# Nanobody variants against an alphaproteobacterial acylphosphatase

Target, acylphosphatase from Alphaproteobacteria: MADQQVRLLITGRVQGVWYRGWTVETATKLGLKGWVRNLMSGQVEAVAQGDESSIDALIKACHDGPQLASVESIDVTEDNSPLDDVDDFRQIK

Starting nanobody (VHH), numbered sequentially along the chain: EVQLVESGGGVVQPGRSLRLSCAASGFTISRYWMHWVRQAPGKGLEWIGNIFRKGLLITNPSLKSLVTISRDDSTNTLYLQMNSLRAEDTAIYYCARNSPAHVKVGPNLYYIDSWGKGTLVTVSS

Folding the sequences together gives this model.
């Protein structure tokens, strides 16, 4: 059972720069469950579930992002939405 | 009672280095996201960087080559190492604790729940 679940709201030049695919790869390597998607606002949103150390590592990695991205800020909040039957990290629409 | 007490400020010559300390009491520093923030005379607050609960850190990209943030959990103390100081680094430097309920990484500091008193650094010839 995971220790934590967080919601990330990533602001900046983060769409159209391979951010979601990069996030899936990064979160998967950290052993995290959840998803990432683009928002109509231009932000990227992710929900990640796993241990605290892996979540903190994901947040740091997301702030750096892929080479073409320019992250301005990340809002991190506690998340309680269900992740029923999710056992990996994936893009969603 | 949560307290954050900065020290190590003073007058330094341009080009020199300085290490600031922030002694925390009333809580365990390694369990919180902690920030360094500065305010130059007549200007708004500028986020310098943070250190995560498990010792990972993010630094303001404009300052990344000039500063290093570290923490000593055995003394419950946060540090800011500043190198190659310039006159524009003159500011009051604050240590700050982030609320555990809502963290914002970046230049906005809306979710700080405790501030230190600040320590003045003056960079002058």
């Amino acid at each position: 059972m995971a220790d934590q679940q967080v919601r990330l709201l990533i602001t900046g030049r983060v769409q159209g720069v391979w951010y979601r695919g990069w996030t899936v790869e990064t979160a998967t390597k950290l052993g995290l469950k959840g998803w990432v998607r683009n928002l109509m606002s231009g932000q990227v949103e992710a929900v990640a579930q796993g241990d605290e150390s892996s979540i903190d590592a994901l947040i740091k990695a997301c702030h750096d992002g892929p080479q073409l991205a320019s992250v301005e800020s990340i809002d991190v909040t506690e998340d309680n939405s269900p992740l029923d039957d999710v056992d990996d990290f994936r893009q969603i629409k | 009672e949560v307290q954050l007490v900065e020290s190590g400020g003073g007058v330094v010559q341009p080009g020199r280095s300085l290490r600031l300390s922030c002694a925390a009491s009333g809580f365990t520093i390694s369990r919180y996201w902690m920030h360094w923030v500065r305010q130059a005379p007549g200007k708004g607050l500028e986020w310098i960087g943070n250190i995560f609960r498990k010792g990972l850190l993010i630094t303001n990209p404009s300052l990344k080559s000039l500063v290093t943030i570290s923490r000593d959990d055995s003394t419950n103390t946060l540090y800011l190492q500043m190198n190659s100081l310039r006159a524009e680094d003159t500011a009051i430097y604050y240590c700050a604790r982030n609320s555990p309920a809502h963290v914002k990484v970046g230049p906005n500091l809306y979710y700080i729940d405790s501030w230190g008193k600040g320590t003045l650094v003056t960079v002058s010839s």

All structures and binding outcomes described here are computed predictions, and none has been measured.

## 1. R53F, L57N and I58T

The CDR2 changes R53F, L57N and I58T together rank worse than the starting design, which remains the baseline. In that design, R53 forms salt bridges with target E52 and D56, the L57 backbone hydrogen-bonds to target K60, and I58 rests against target K60 and H63. The variant cannot be placed reliably on the target. Losing a positive charge beside an acidic helix is a plausible cost, although the effects of the three changes cannot be separated.

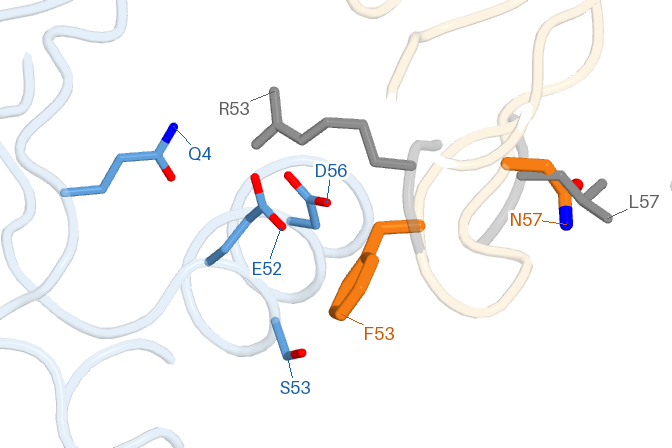
R53F and L57N, laid onto the baseline pose near target E52, S53 and D56, with old side chains in gray, new ones in orange and target residues in blue. In every panel, a dashed line is a polar contact in that particular model; the discussion ignores those that don't recur across predictions.

## 2. L57T

L57T, in CDR2, gives a far better predicted binder and becomes the baseline. Position 57 keeps its backbone hydrogen bond to target K60, while the surrounding contacts shift. Binder L56, I58 and framework P61 gain packing against target K60, I59 and H63, respectively. Binder F52 loses contact with target K60, and R53 loses its packing against target E52 and its salt bridge to target D56. The smaller, more polar threonine may act indirectly, by altering how the loop settles on the helix.

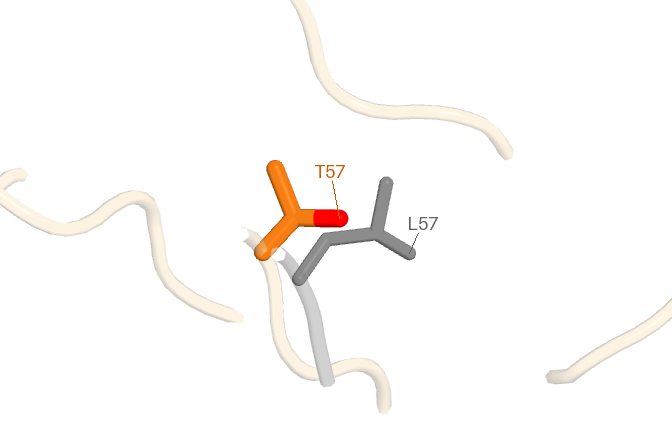
L57T in CDR2, with no target residue near enough to be drawn.

## 3. K54S

With K54S in CDR2, the nanobody is less likely to bind, by the model, and lysine is retained. K54 lies against target E52, whereas serine contacts target D56 and hydrogen-bonds to it. Binder L56 also exchanges target K60 for A57. The new hydrogen bond apparently does not compensate for removing a long, positively charged side chain from this acidic patch.

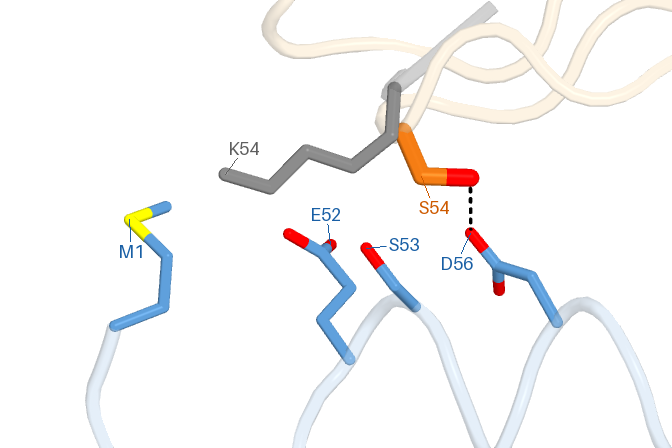
K54S with target E52, S53 and D56.

## 4. H102Y

The CDR3 change H102Y ranks worse than the baseline and is not kept. Histidine and tyrosine both sit against target T77, and no contact changes elsewhere. Tyrosine is larger and has a different hydrogen-bonding geometry, but the contacts do not explain the result.

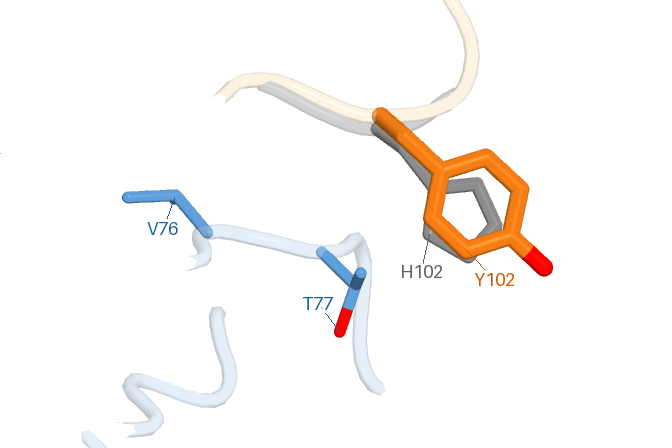
H102Y beside target V76 and T77.

## 5. L56Y

L56Y in CDR2 is predicted to be tolerated, ranking about level with the baseline, which keeps leucine. Tyrosine preserves the packing against target D56 and K60 and extends it to target A57. Gains elsewhere include a salt bridge from binder R31 to target E52, but I58 loses target I59 and K60, and P61 loses target H63. The site seems to have room for an aromatic ring, with gains and losses roughly cancelling.

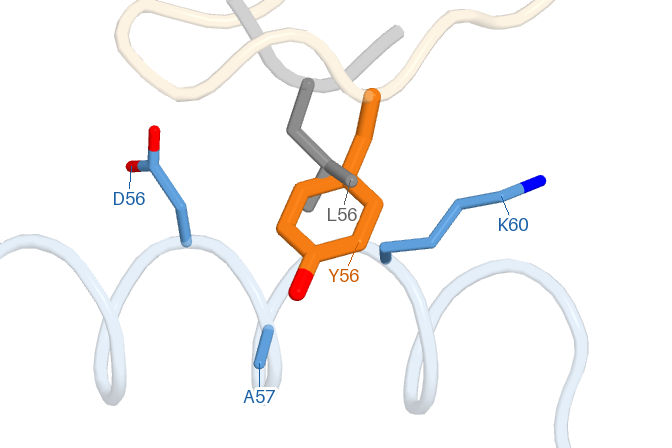
L56Y with target D56, A57 and K60.

## 6. L56Q

At the same position, L56Q is predicted to be strongly damaging and is discarded. Leucine spans target D56 and K60, while glutamine keeps only the K60 contact. Since tyrosine is tolerated, the position probably needs a substantial nonpolar surface to lay against the helix, which the flexible, polar glutamine supplies poorly.

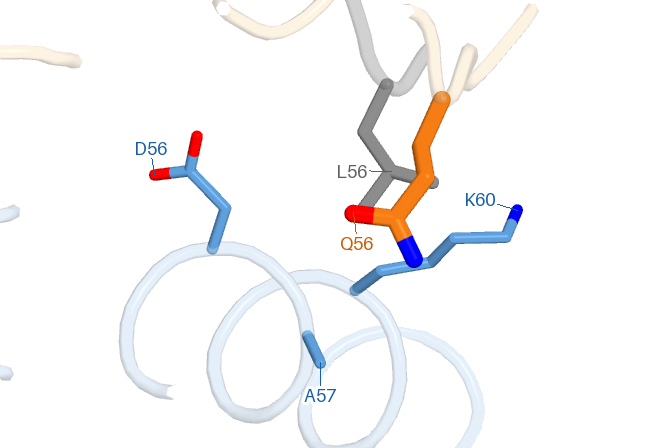
L56Q with target D56, A57 and K60.

## 7. A101G

A101G in CDR3 makes the nanobody more likely to bind, by the model, and joins L57T in the baseline. Alanine only grazes target V76, T77 and E78, whereas glycine forms a backbone-to-backbone hydrogen bond with E78. Binder V103 gains packing against target V76, although W33 loses contact with target I59. Removing the methyl group may give the loop the room or backbone freedom to pair further along the target strand.

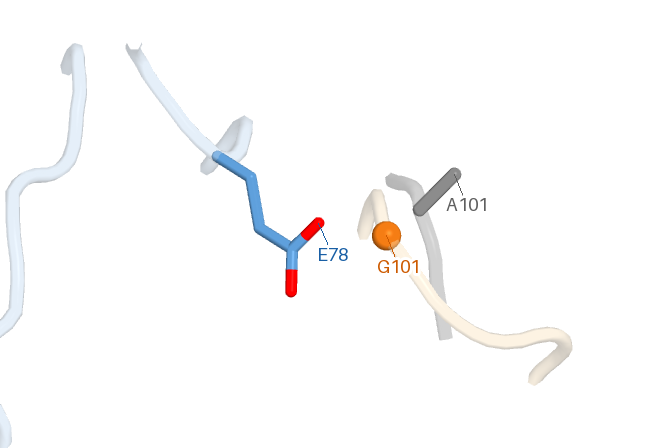
A101G beside target E78.

## 8. I58F, H102Y and V103R

Combining I58F in CDR2 with H102Y and V103R in CDR3 yields a far poorer predicted binder, so the baseline stands. Before the changes, I58 nestles among target I59, K60 and H63, H102 hydrogen-bonds to target T77, and V103 both packs against target V76 and pairs with its backbone. No dependable binding geometry emerges for the variant. Larger side chains may disturb the helix and strand contacts at once, but only H102Y is separately shown to be unfavorable, in variant 4.

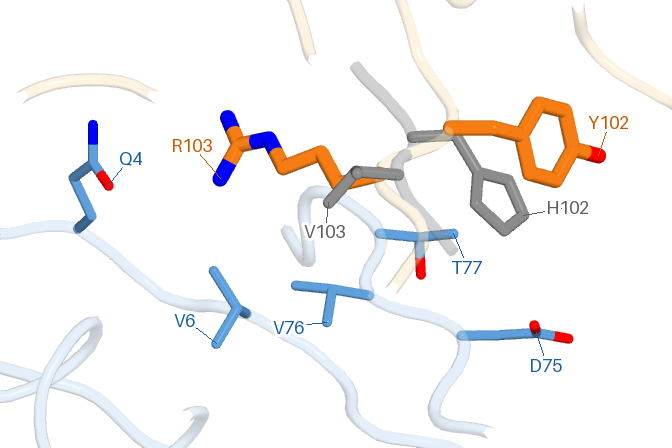
V103R and H102Y with target Q4, V6, D75, V76 and T77.

## 9. P107R

P107R, in CDR3, ranks far worse and is not carried forward. Proline lies against target E72. An arginine might be expected to pair with that glutamate, yet the modelled complex is too uncertain to assign contacts. The long side chain may not fit at this point in the loop, and a nearby opposite charge is evidently no guarantee of a gain.

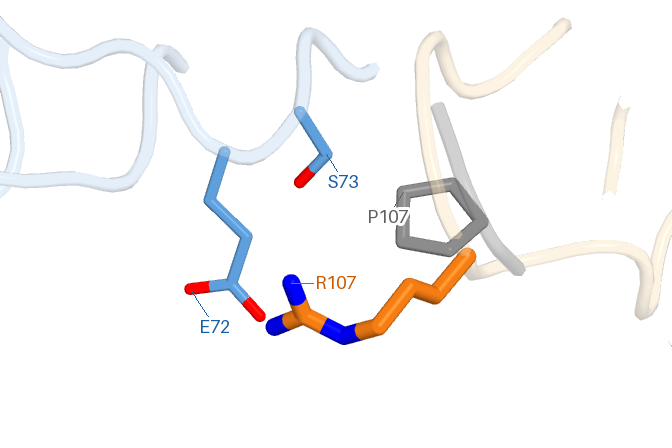
P107R, laid onto the baseline pose, with target E72 and S73.

## 10. F52V, G101S and V105Y

A variant carrying F52V in CDR2 and G101S and V105Y in CDR3 is much less likely to bind, by the model, and is set aside. In the baseline, F52 covers target D56 and I59, G101 pairs with the backbone of target E78, and V105 contacts target H63 while pairing with the backbone of target I74. The variant has no well-defined placement. Lost aromatic packing at binder position 52 and crowding at 101 or 105 could each contribute.

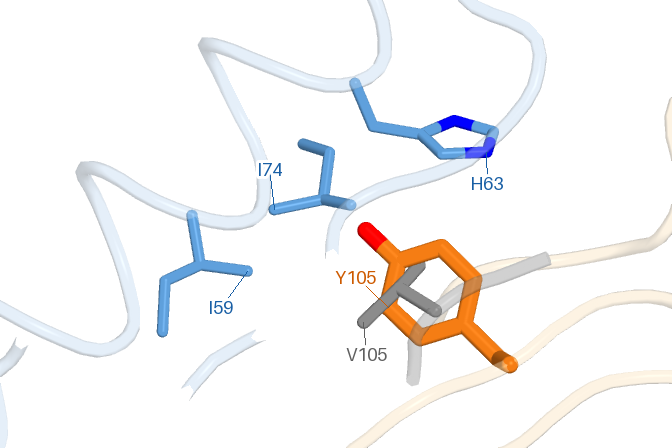
V105Y with target I59, H63 and I74.

## 11. K54E

The CDR2 charge reversal K54E is predicted to be highly damaging, and lysine stays. K54 packs against target E52, whereas glutamate contacts target S53 and brings a negative charge close to E52. Binder R31 and R53 gain contacts with target E52, but L56, I58 and P61 each lose packing along the helix. Serine here ranks worse and glutamate far worse, a pattern that suggests a preference for positive charge.

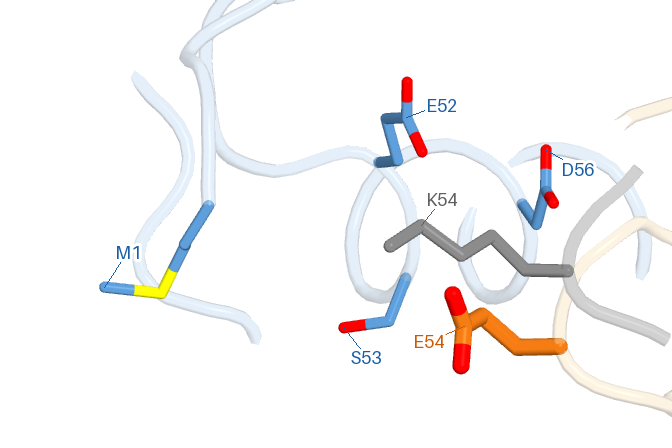
K54E with target E52, S53 and D56.

## 12. F52L, R53S and I58N

Together, the CDR2 changes F52L, R53S and I58N rank far worse, leaving the baseline as it is. They replace the ring that covers target D56 and I59, the arginine that bridges to target E52, and the isoleucine seated among target I59, K60 and H63. The model finds no reliable arrangement for this complex. The combined loss of nonpolar surface and charge probably undermines the helix contact, though no single change can be blamed.

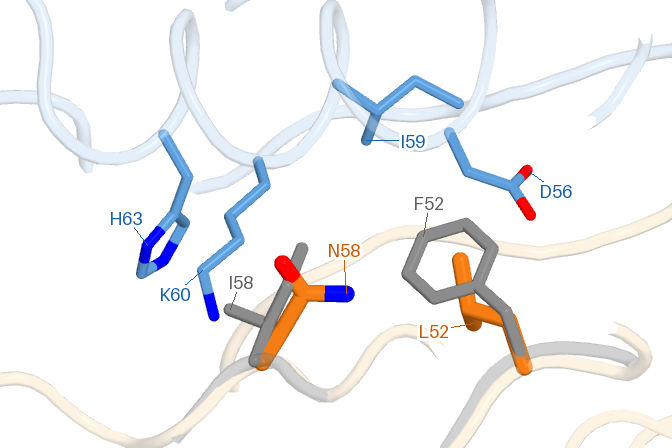
I58N and F52L, laid onto the baseline pose, with target D56, I59, K60 and H63.

## 13. L56I, T57V and G101L

L56I and T57V in CDR2, with G101L in CDR3, make a much poorer predicted binder, which is not adopted. I56 still contacts target D56 and K60, and V57 keeps the backbone hydrogen bond to target K60. L101, however, loses the backbone bond to target E78 and only skims the strand, while V103 loses its packing against target V76. This reverses the contact gains of A101G and points to G101L as the likeliest cause, although the variant does not isolate it.

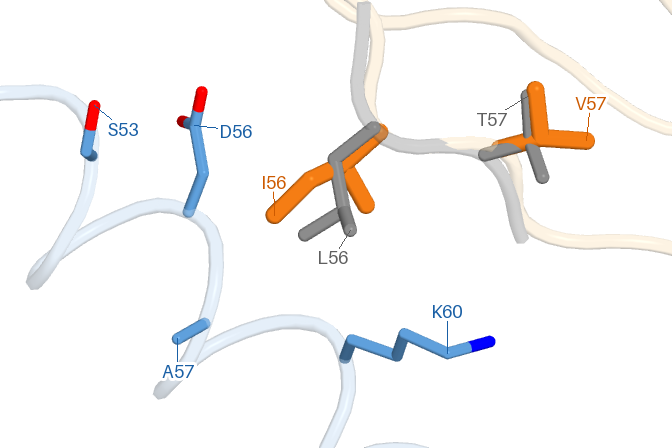
L56I and T57V with target S53, D56, A57 and K60.

## 14. L56I, P107G and Y111R

L56I in CDR2, with P107G and Y111R in CDR3, is predicted to be advantageous, and all three changes enter the baseline. I56 adds target A57 to the contacts with target D56 and K60. G107 only brushes target E72 and S73, where proline rests against E72. Y111 is marginally in touch with target D75, and R111 has no persistent partner. Binder H102 gains packing against target D75.

Broader helix coverage or a more adaptable CDR3 could account for the gain, but the credit belongs to the set. The presence of L56I here also suggests that it is not the main liability in variant 13.

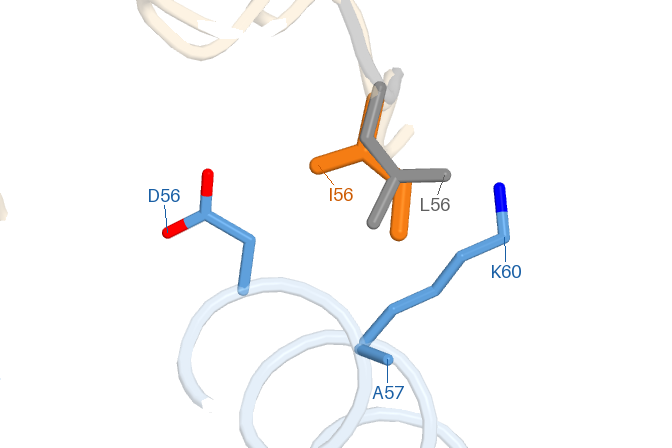
L56I with target D56, A57 and K60.

## 15. K104S

K104S in CDR3 ranks worse, so the baseline keeps lysine. K104 lies along target S73 and D75 and forms a salt bridge with D75. Serine offers only a hydrogen bond to that aspartate, and binder H102 loses both its hydrogen bond and its packing with the same residue. Length and positive charge both appear useful over this part of the strand.

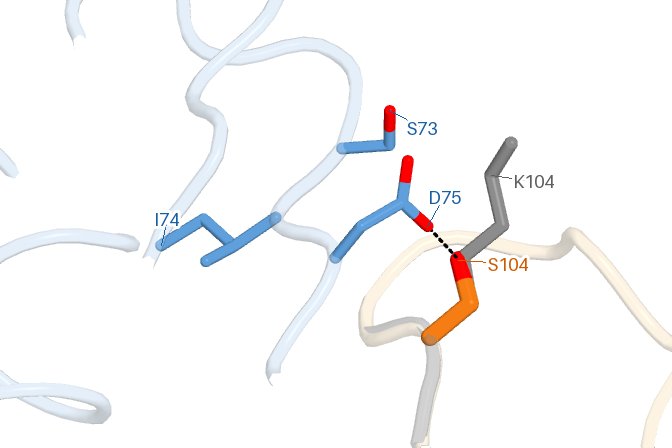
K104S with target S73, I74 and D75.

## 16. T57E

The CDR2 change T57E is predicted to be tolerated, with about the same ranking, and threonine is retained. Glutamate preserves the backbone hydrogen bond to target K60, and other contacts are unchanged. A contact made through the main chain can accommodate different side chains. Identity still matters, given variant 2, perhaps because polar residues suit this loop position better than leucine does.

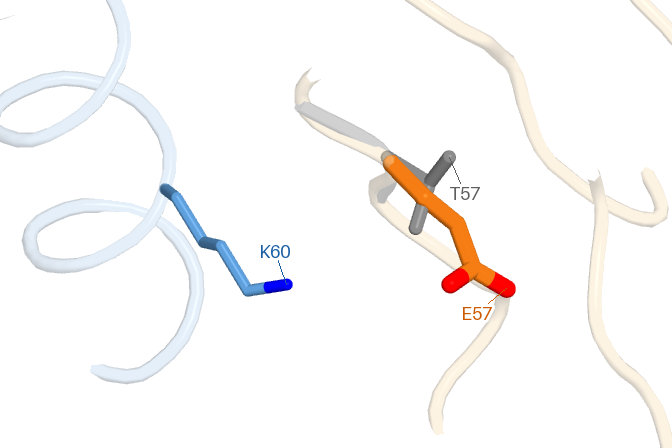
T57E beside target K60.

## 17. G106Q

With G106Q in CDR3, the nanobody is far less likely to bind, by the model, and the change is rejected. Glycine makes only glancing contact with target E72 and S73, while glutamine hydrogen-bonds to target H63. Binder P61 loses its packing against that histidine, and I58 loses target I59. Binder R53 gives up a salt bridge to target E78 and gains contacts with target Q4, E52 and D56. The added side chain may shift the binder on the helix or restrict the loop, outweighing the new polar contacts.

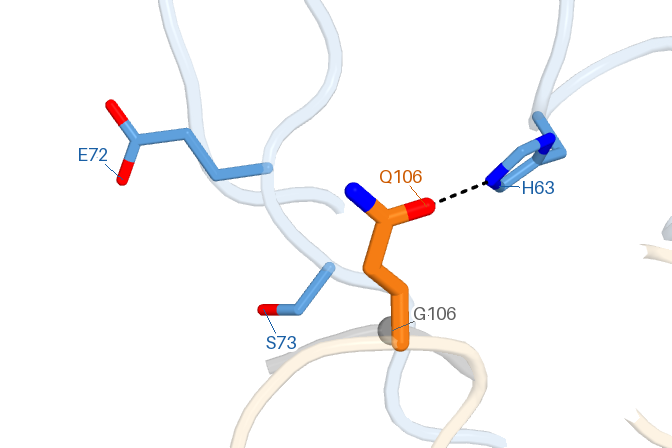
G106Q with target H63, E72 and S73.

## Final design and what the predictions favor

The best design is variant 14, which carries L56I, L57T, A101G, P107G and Y111R. It ranks far better than the start, and its interface is predicted with confidence.

Final sequence: EVQLVESGGGVVQPGRSLRLSCAASGFTISRYWMHWVRQAPGKGLEWIGNIFRKGITITNPSLKSLVTISRDDSTNTLYLQMNSLRAEDTAIYYCARNSPGHVKVGGNLYRIDSWGKGTLVTVSS

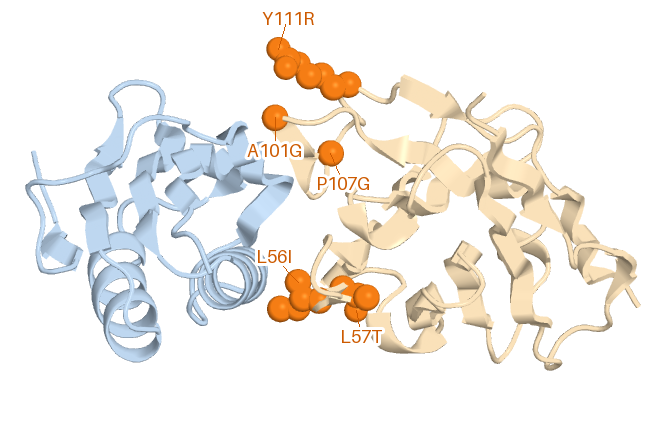
The final complex, with the target in pale blue, the binder in pale orange and side chains that differ from the start as orange spheres.

The predictions favor a binder that covers the target's helical segment from E52 to D64 with CDR2 and pairs with its strand from I74 to E78 through CDR3. On the helix, they favor nonpolar packing from binder F52, I58 and position 56, where leucine, tyrosine and, in combination, isoleucine all serve. Framework P61 and K64 add contacts with target H63 and D64, respectively. Binder position 57 works through its backbone, with threonine or glutamate preferred to leucine.

Along the strand, binder G101, V103 and V105 make backbone hydrogen bonds to target E78, V76 and I74. Glycine is favored at binder positions 101 and 106, and histidine over tyrosine at 102. The acidic surface is best matched by long, positive side chains: binder R53 and K54 near target E52, and K104 at target D75. The preferences at binder positions 52, 53, 58, 103 and 105 are less certain, because these change only in combination.

The predictions argue against glutamine at binder position 56, serine in place of K54 or K104, a negative charge at 54, and added bulk at 101, 106 or 107. A new side-chain hydrogen bond does not appear to repay the loss of existing packing or charge complementarity.